# Shaping a minibinder against a LytTr domain

The target was a LytTr DNA-binding domain-containing protein from Spirosomataceae, possibly represented here by just one domain.

Target sequence: MTRTKYPESKEILCLQADVNYTIFHLIGGRKMISSSTLKRYVESPNFKSFLQINRGTLVNPNYIRKVISIGNQKHIILNNGQEVLVSRRRLTVLDNLKN

The starting binder, 79 residues long: QPRFVPFSLRAGGKEFSFLIELDDDGNPLPAPPSKNYWIKASLSKDGEYIEVELRVRDDPDEPEWVTGTFRIPASAALQ

Predicted starting complex, target first:
Amino acid sequence: MTRTKYPESKEILCLQADVNYTIFHLIGGRKMISSSTLKRYVESPNFKSFLQINRGTLVNPNYIRKVISIGNQKHIILNNGQEVLVSRRRLTVLDNLKN
Amino acid sequence: QPRFVPFSLRAGGKEFSFLIELDDDGNPLPAPPSKNYWIKASLSKDGEYIEVELRVRDDPDEPEWVTGTFRIPASAALQ
Repeated sequence: MTRTKYPESKEILCLQADVNYTIFHLIGGRKMISSSTLKRYVESPNFKSFLQINRGTLVNPNYIRKVISIGNQKHIILNNGQEVLVSRRRLTVLDNLKN
Repeated sequence: QPRFVPFSLRAGGKEFSFLIELDDDGNPLPAPPSKNYWIKASLSKDGEYIEVELRVRDDPDEPEWVTGTFRIPASAALQ
């Protein structure tokens, strides 16, 4: 049996919904698959500092490399190269980023 | 605060890590399948184990699934 622990927030780049599963994208290219929905984590105090940039994505702002505009849409680029669309209804979430 | 049962498996040079949330009675919450993940878990009759059946892959176009069955002590649950 391999011992696994709950990842620390500093290890987490983002959480992504996959149906009712939540996929933790971790540093080093690792993943952790949770049977809990993204809503559980959005509502958790442990993820209070994370930003929900679309319905299915909760992002650690410490790992946002840049925000880019493609046409009329904004995208987040994470330090691991993931590109994630910011939904129009959630653009104001970016207002608190310190660039 | 909800409890989780963590576990990992290694197959084909890959490692998959999982968290299974339990309700207040120690039963795993159900999760419907997705294209890459199918995880079915239940508390054993004696309450001592979480019994897991799973099928996982990295990509929906991947022809092969990693499959397995596991019994994980319920005492391994974390908060």

The site centred on target residues M32 to S35, whose backbone paired with the binder's second strand. Around them lay the target's N-terminal loop (T4, Y6), a helix (R40, Y41) and a patch formed by D18, N20, Y21 and I23.

All structures and binding effects here were model predictions, and experiments might disagree. Each trial made replacements in the best binder so far, the incumbent, and was compared with it. Numbered positions always refer to the binder.

## The binder's strands and the loop beside target Y21

Trial 1 replaced F with Y at position 4 and V with L at position 5. The phenylalanine had rested against target Y41, while the valine had no lasting contact. Swapping in the pair was predicted to leave the binder stronger, and this design became the incumbent. The tyrosine nestled among target Y6, S36 and Y41, hydrogen bonding to the last two, while the leucine stayed unengaged. Adding a hydroxyl to an already seated ring probably explained the gain, though it was not tested alone.

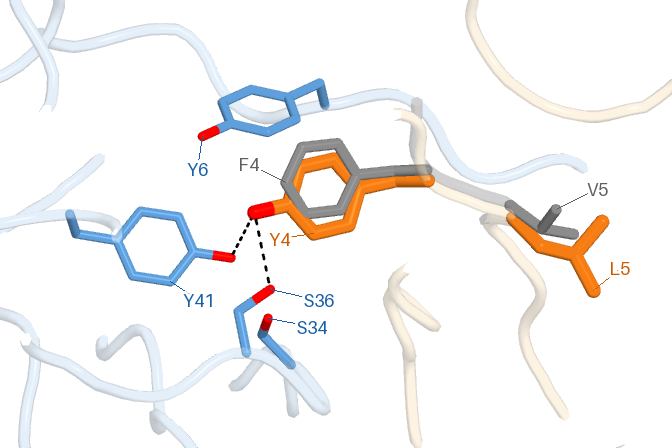
F to Y at position 4 and V to L at position 5, with old side chains gray, new ones orange, and target Y6, S34, S36 and Y41 blue. Only one of the repeated predictions is pictured each time, with dashes for its possible hydrogen bonds; the text counts only contacts that most of the models share.

Trial 2 changed P to E at position 32 and D to E at position 58. The proline had leaned on target N20, and the aspartate had grazed target K31. The computed verdict was neutral for binding, so the incumbent stayed. Binder E32 only skimmed target V19, N20 and Y21, and E58 remained peripheral, suggesting that the proline's packing was dispensable in this setting.

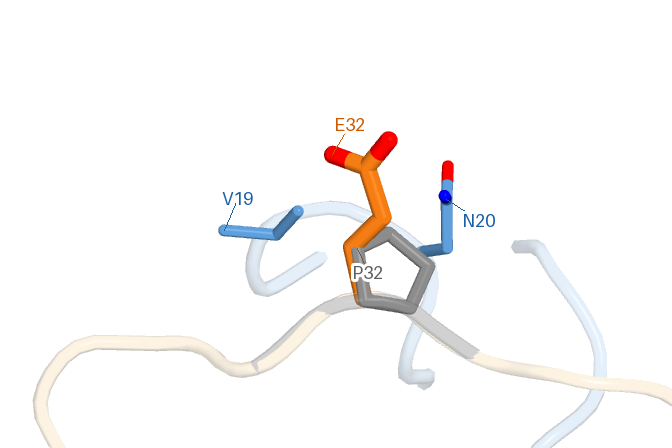
P to E at position 32, beside target V19 and N20.

Trial 3 changed S to A at position 17 and I to L at positions 20 and 39. The serine had touched target M32 and paired its backbone with target I33. Binder I20 had brushed target S35, while I39 had met target Y21 through packing and a backbone hydrogen bond. The variant was scored as inconsequential for predicted binding and set aside. Positions 17 and 20 kept their contacts, but position 39 largely let go of target Y21. Small opposing effects may have cancelled.

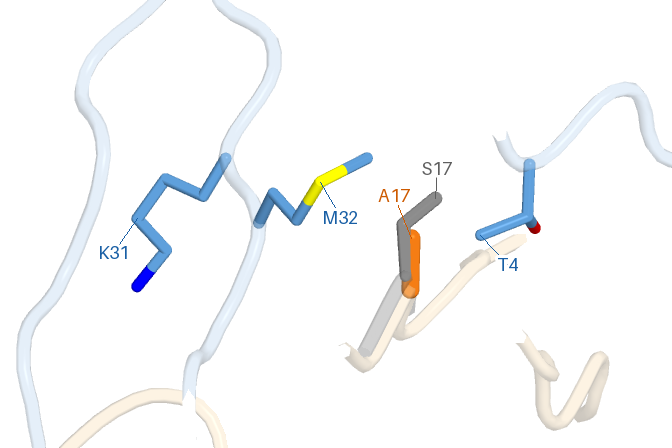
S to A at position 17, with target T4, K31 and M32.

Trial 4 changed N to T at position 36, I to L at position 39 and L to V at position 78. The asparagine had lacked a steady partner, the isoleucine had held target Y21, and the leucine had touched target Y6. These replacements were predicted to leave an about equally good binder and were not kept. The threonine hydrogen bonded to target D18, position 39 retained its contacts, and the valine lost target Y6, perhaps an even trade.

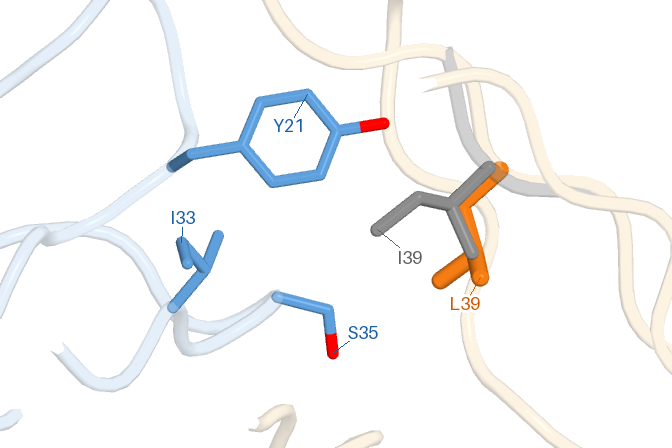
I to L at position 39, near target Y21, I33 and S35.

Trial 5 changed F to Y at position 7, which had grazed target T4, and A to E at position 31, which had sat against target Y21. The modelled verdict was strongly destabilizing for binding, and the incumbent stood. The tyrosine reached target M1 and the glutamate lay against target Y21 and S35, but binder S8 lost its hydrogen bond to target T4. A large, charged side chain may have fitted poorly in the alanine's space, although the tyrosine could also have been responsible.

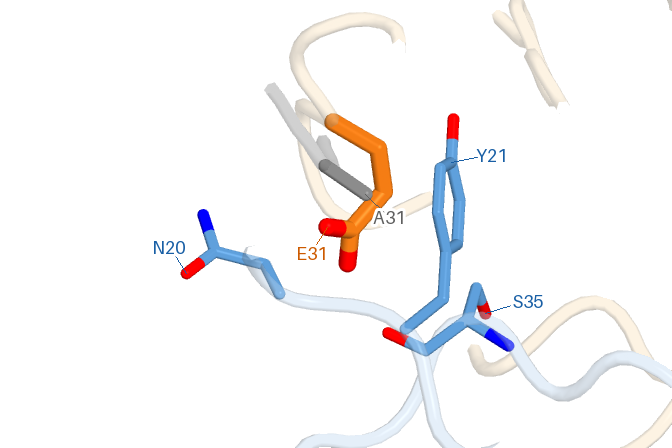
A to E at position 31, with target N20, Y21 and S35.

Trial 6 combined I to L at position 20, lightly touching target S35, with P to E at position 32, resting on target N20. The variant's predicted effect was negligible, and it was dropped. Both new residues made only glancing contacts, and binder Y4 lost its hydrogen bond to target Y41. The contacts did not explain why this cost so little.

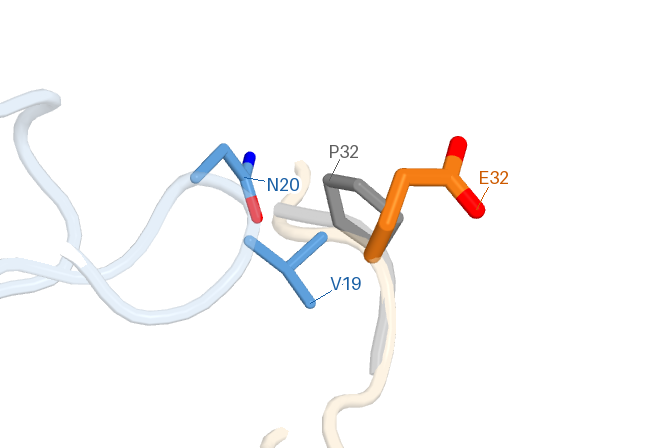
P to E at position 32, next to target V19 and N20.

## The paired strand and the target's N-terminal loop

Trial 7 joined S to A at position 17, beside target M32 and I33, with L to V at position 78, against target Y6. Swapping in both gave a stronger binder in the prediction, and a new incumbent. The alanine preserved the serine's contacts, the valine left target Y6, and binder L19 gained contact with target F24. Alanine plausibly suited the nonpolar methionine, but both replacements had appeared in neutral trials, so neither could take sole credit.

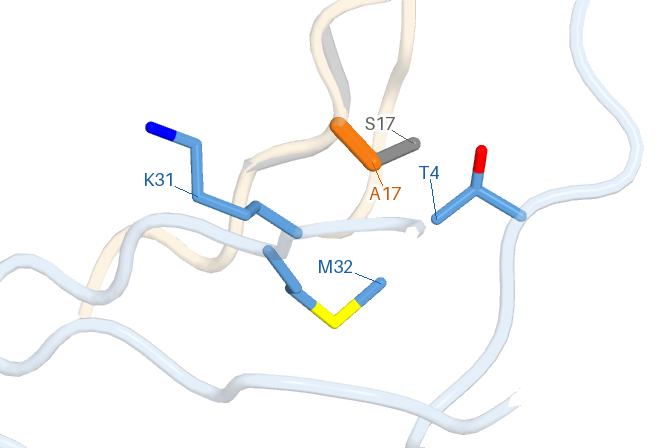
S to A at position 17, among target T4, K31 and M32.

Trial 8 changed R to K at position 3, L to K at position 29 and D to E at position 58. The arginine had made no steady contact, while the leucine and aspartate had brushed target R40 and K31, respectively. The computed verdict was stabilizing for binding, and all three were carried forward. Positions 3 and 58 had no lasting partners, and binder K29 sat near the similarly charged target R40, none of which explained the gain. It may have been indirect, since binder F7 and F70 now met target M1 and binder S8 settled against target T4.

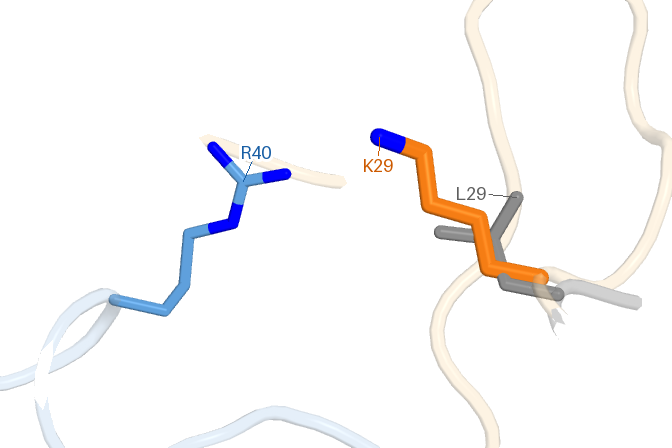
L to K at position 29, beside target R40.

Trial 9 changed P to E at position 6, which had lain against target T4 and K5, and S to Q at position 34, which had touched target V19 and Y21. The variant was scored as highly detrimental to predicted binding and discarded. The glutamate formed salt bridges with target R3 and R30, and the glutamine hydrogen bonded to target D18. However, the binder shifted, and its Y4 no longer rested on target Y41. The new polar partners may have drawn it out of a better overall fit.

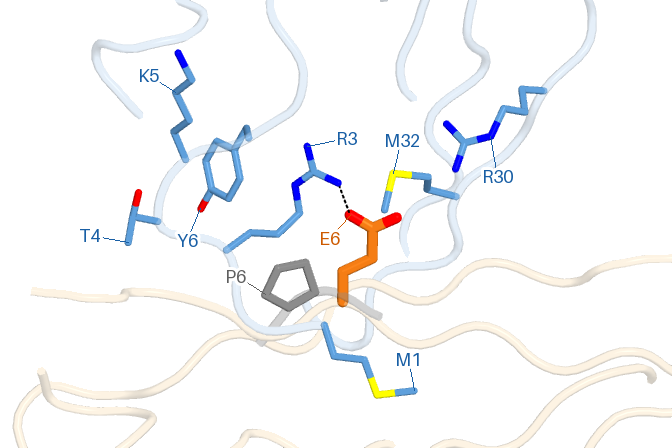
P to E at position 6, with target R3, T4, K5, R30 and M32.

Trial 10 changed F to I at position 18, against target I33, and A to G at position 31, against target Y21 and S35. The swap was expected to leave binding about as strong, so the incumbent remained. The isoleucine still covered target I33, while the glycine exchanged packing for a backbone hydrogen bond to target Y21. New backbone bonds from positions 29 and 32 may have compensated for the smaller side chains.

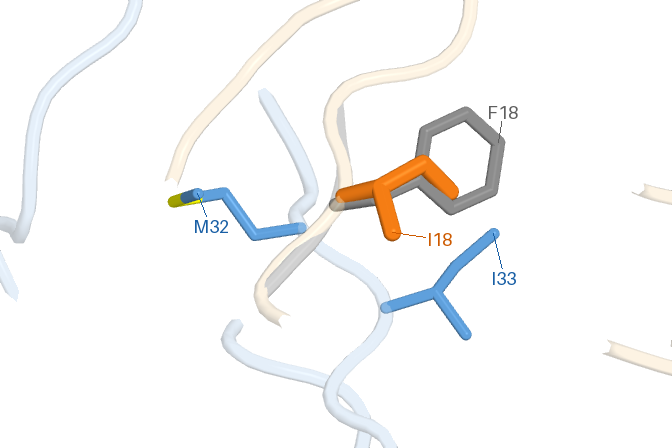
F to I at position 18, near target M32 and I33.

Trial 11 changed S to F at position 8 and S to K at position 34. The first serine had hydrogen bonded to target T2 and touched target T4, and the second had met target V19 and Y21. The predicted verdict was strongly destabilizing, and neither was kept. The phenylalanine spread over target M1, R3 and T4 but lost the bonds to T2. The lysine formed a salt bridge with target D18, while binder I39 lost its bond to target Y21. Added bulk at either position probably disturbed close backbone contacts.

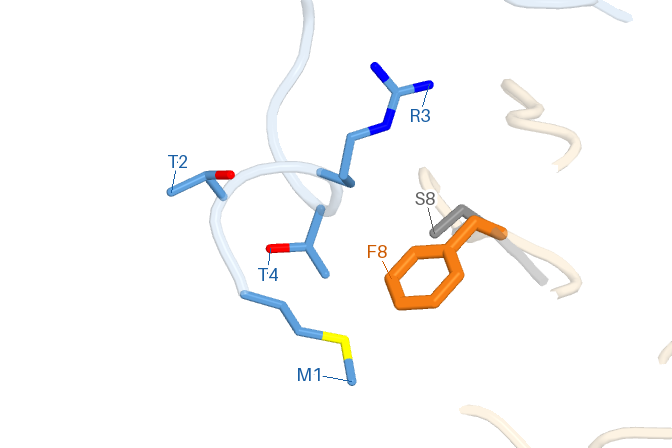
S to F at position 8, with target M1, T2, R3 and T4.

Trial 12 changed E to M at position 15, which had no steady partner, and E to R at position 21. Binder E21 had hydrogen bonded to target S35 and S36 and formed a salt bridge with target R40. The variant was computed to be very detrimental and was rejected. The methionine remained unengaged. The arginine kept the backbone bond to target S35, lost the bond to S36 and brought positive charge against target R40. Turning attraction into repulsion was the likeliest cause.

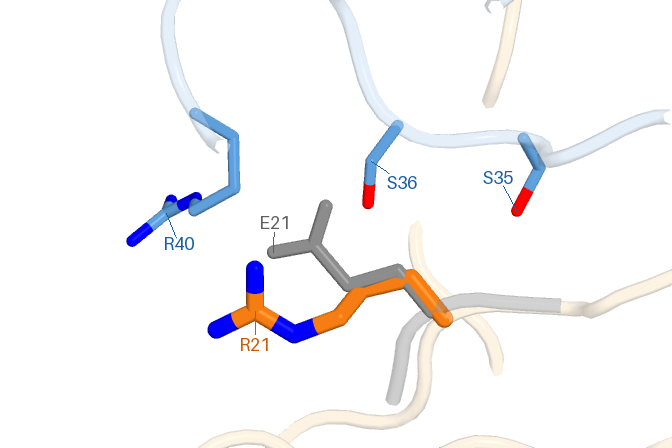
E to R at position 21, beside target S35, S36 and R40.

Trial 13 changed S to I at position 8, the partner of target T2 and T4, and A to D at position 17, the partner of target M32 and I33. Swapping these in was predicted to leave a far weaker binder, so the incumbent held. The isoleucine merely grazed target M1. The aspartate kept the alanine's contacts and added a salt bridge to target R30, but binder L19 lost target F24. Losing the serine's bonds, or placing charge against methionine, may have outweighed the new bridge.

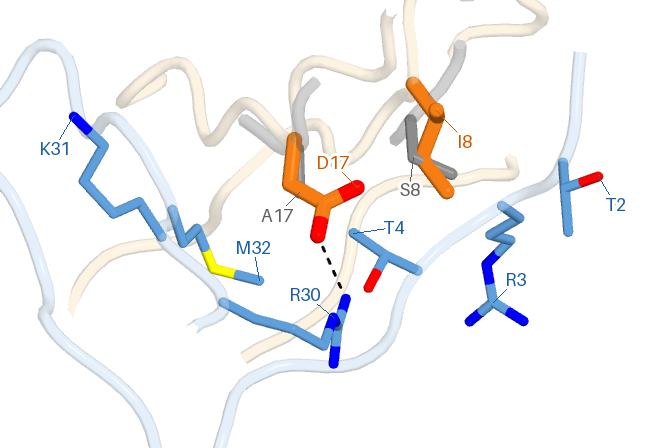
A to D at position 17 and S to I at position 8, with target T2, T4, R30 and M32.

## Around target S35 and the neighbouring helix

Trial 14 changed I to L at position 20, which had skimmed target S35, and I to V at position 72, which had touched target M1. The modelled verdict was stabilizing for binding, making this the incumbent. The leucine's contact stayed faint, and the valine had no steady partner. Elsewhere, binder S8 and P32 gained hydrogen bonds to target T4 and Y21, respectively, and binder V78 reached target Y6, while some contacts near the binder's N terminus lapsed. Repacking within the binder was a possible cause, though the same leucine had brought no gain in earlier combinations.

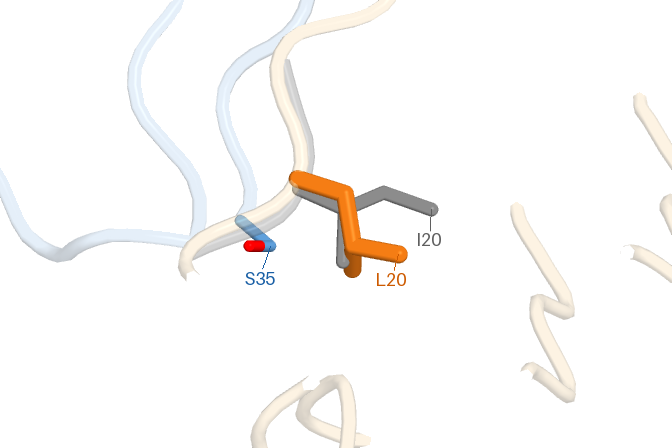
I to L at position 20, near target S35.

Trial 15 changed Y to L at position 4, A to D at position 17 and V to I at position 56. The tyrosine had engaged target Y6, S36 and Y41, the alanine had met target M32 and I33, and the valine had no lasting contact. The variant was scored as severely detrimental to predicted binding and dropped. The leucine touched target Y6 and R40 but could not supply the tyrosine's hydrogen bonds. The aspartate added a bond to target T4, and position 56 stayed uninvolved. Losing the tyrosine probably mattered, although the aspartate had now accompanied a large decline twice.

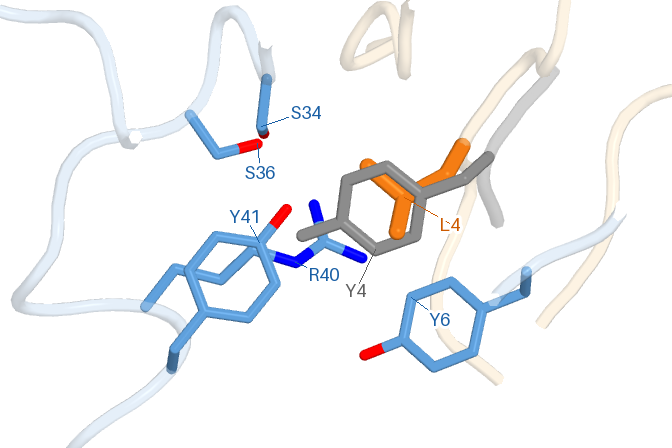
Y to L at position 4, among target Y6, S36, R40 and Y41.

Trial 16 changed P to K at position 6, against target T4 and K5, and L to S at position 20, just reaching target S35. The swap was predicted to leave the binder weaker and was not retained. The lysine only brushed target K5 and M32, and the serine's contact remained slight. Binder Y4 and L19 lost their packing with target Y41 and F24, respectively. Removing the rigid proline or the hydrophobic leucine may have loosened both strands.

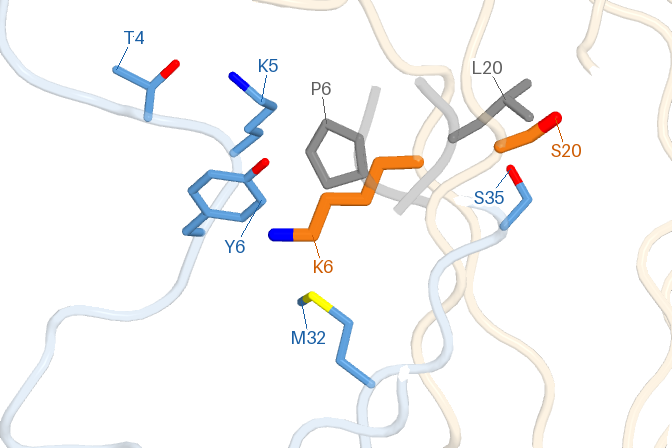
P to K at position 6 and L to S at position 20, with target T4, K5, M32 and S35.

Trial 17 changed Y to R at position 4, amid target Y6, S36 and Y41, and K to E at position 29, near target R40. The computed verdict was strongly destabilizing, and the incumbent stayed. The arginine preserved hydrogen bonds to target S36 and Y41 but lost the packing against target Y6 and S36. The glutamate found no steady partner. Hydrogen bonds alone apparently could not stand in for the aromatic ring, though position 29 may have contributed.

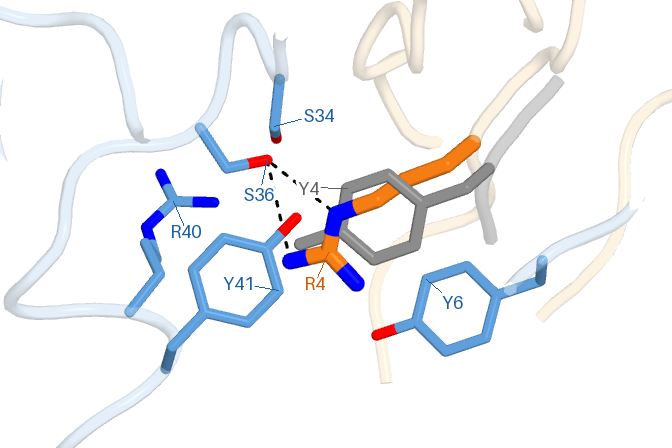
Y to R at position 4, with target Y6, S36, R40 and Y41.

Trial 18 changed L to A at position 20, grazing target S35, and P to N at position 32, which had rested on target N20 and bonded through its backbone to target Y21. The variant was predicted to be highly detrimental and was set aside. The alanine still grazed target S35, while the asparagine kept the backbone bond but lost target N20. Because glutamate had been tolerated at position 32, lost hydrophobic support at position 20 seemed a plausible cause, but the contacts did not settle it.

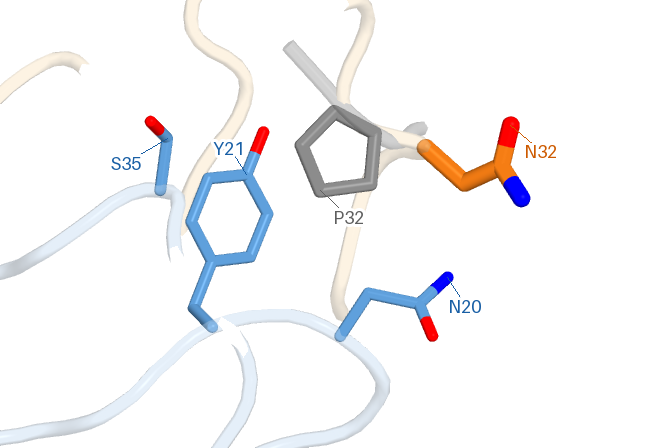
P to N at position 32, beside target N20, Y21 and S35.

Trial 19 changed F to Y at position 7, faintly touching target T4, and F to L at position 18, against target I33. Swapping in the pair left a much weaker binder in the model, and the incumbent stood. The tyrosine lay against target T2 and R3, and the leucine retained target I33. Binder S8 lost its bond to target T4 as new backbone pairing formed nearby. Isoleucine had been tolerated at position 18, whereas this tyrosine had also featured in trial 5, so suspicion fell tentatively on position 7.

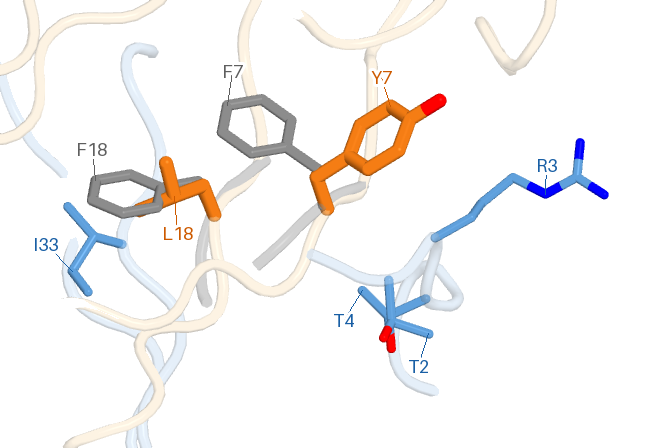
F to Y at position 7 and F to L at position 18, with target T2, R3, T4 and I33.

## The interface as a whole

The best design came from trial 14 and also carried the replacements of trials 1, 7 and 8. It was predicted to bind far better than the starting design, with a confidently modelled interface.

Final sequence: QPKYLPFSLRAGGKEFAFLLELDDDGNPKPAPPSKNYWIKASLSKDGEYIEVELRVREDPDEPEWVTGTFRVPASAAVQ

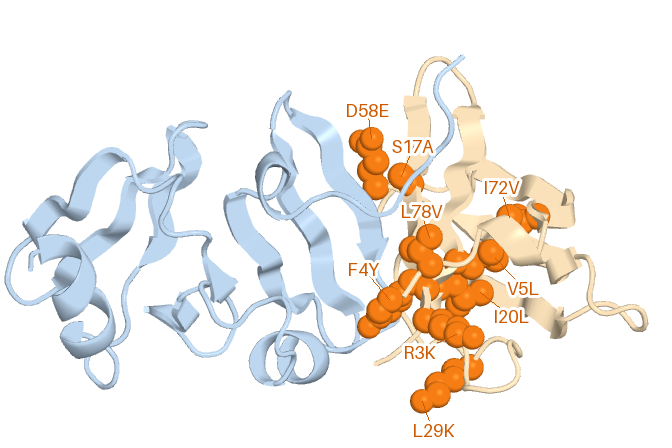
The final complex, with the target pale blue, the binder pale orange and side chains that differ from the start as orange spheres.

The predictions favored a binder whose positions 17 and 19 paired backbones with target I33 and S35, with alanine at 17 against target M32, a hydrophobic residue at 18 against target I33, and leucine at 19 reaching target Y6 and F24. Toward the helix, they favored tyrosine at position 4 for both ring and hydroxyl, and glutamate at 21 opposite target R40. Proline at 6 and serine at 8 suited the target's N-terminal loop, while small residues at 31 and 34 fitted beside target Y21, as did the binder's Y37, which was never varied. Position 20 appeared to need a sizeable hydrophobic side chain despite scarcely meeting the target.

Although replacements were always tested in groups, the predictions argued against charge at positions 6, 17 and 31, positive charge at 21, bulk at 8 and 34, tyrosine at 7, and loss of the ring at 4. They favored keeping the close fit of the strands over adding salt bridges that came at its expense.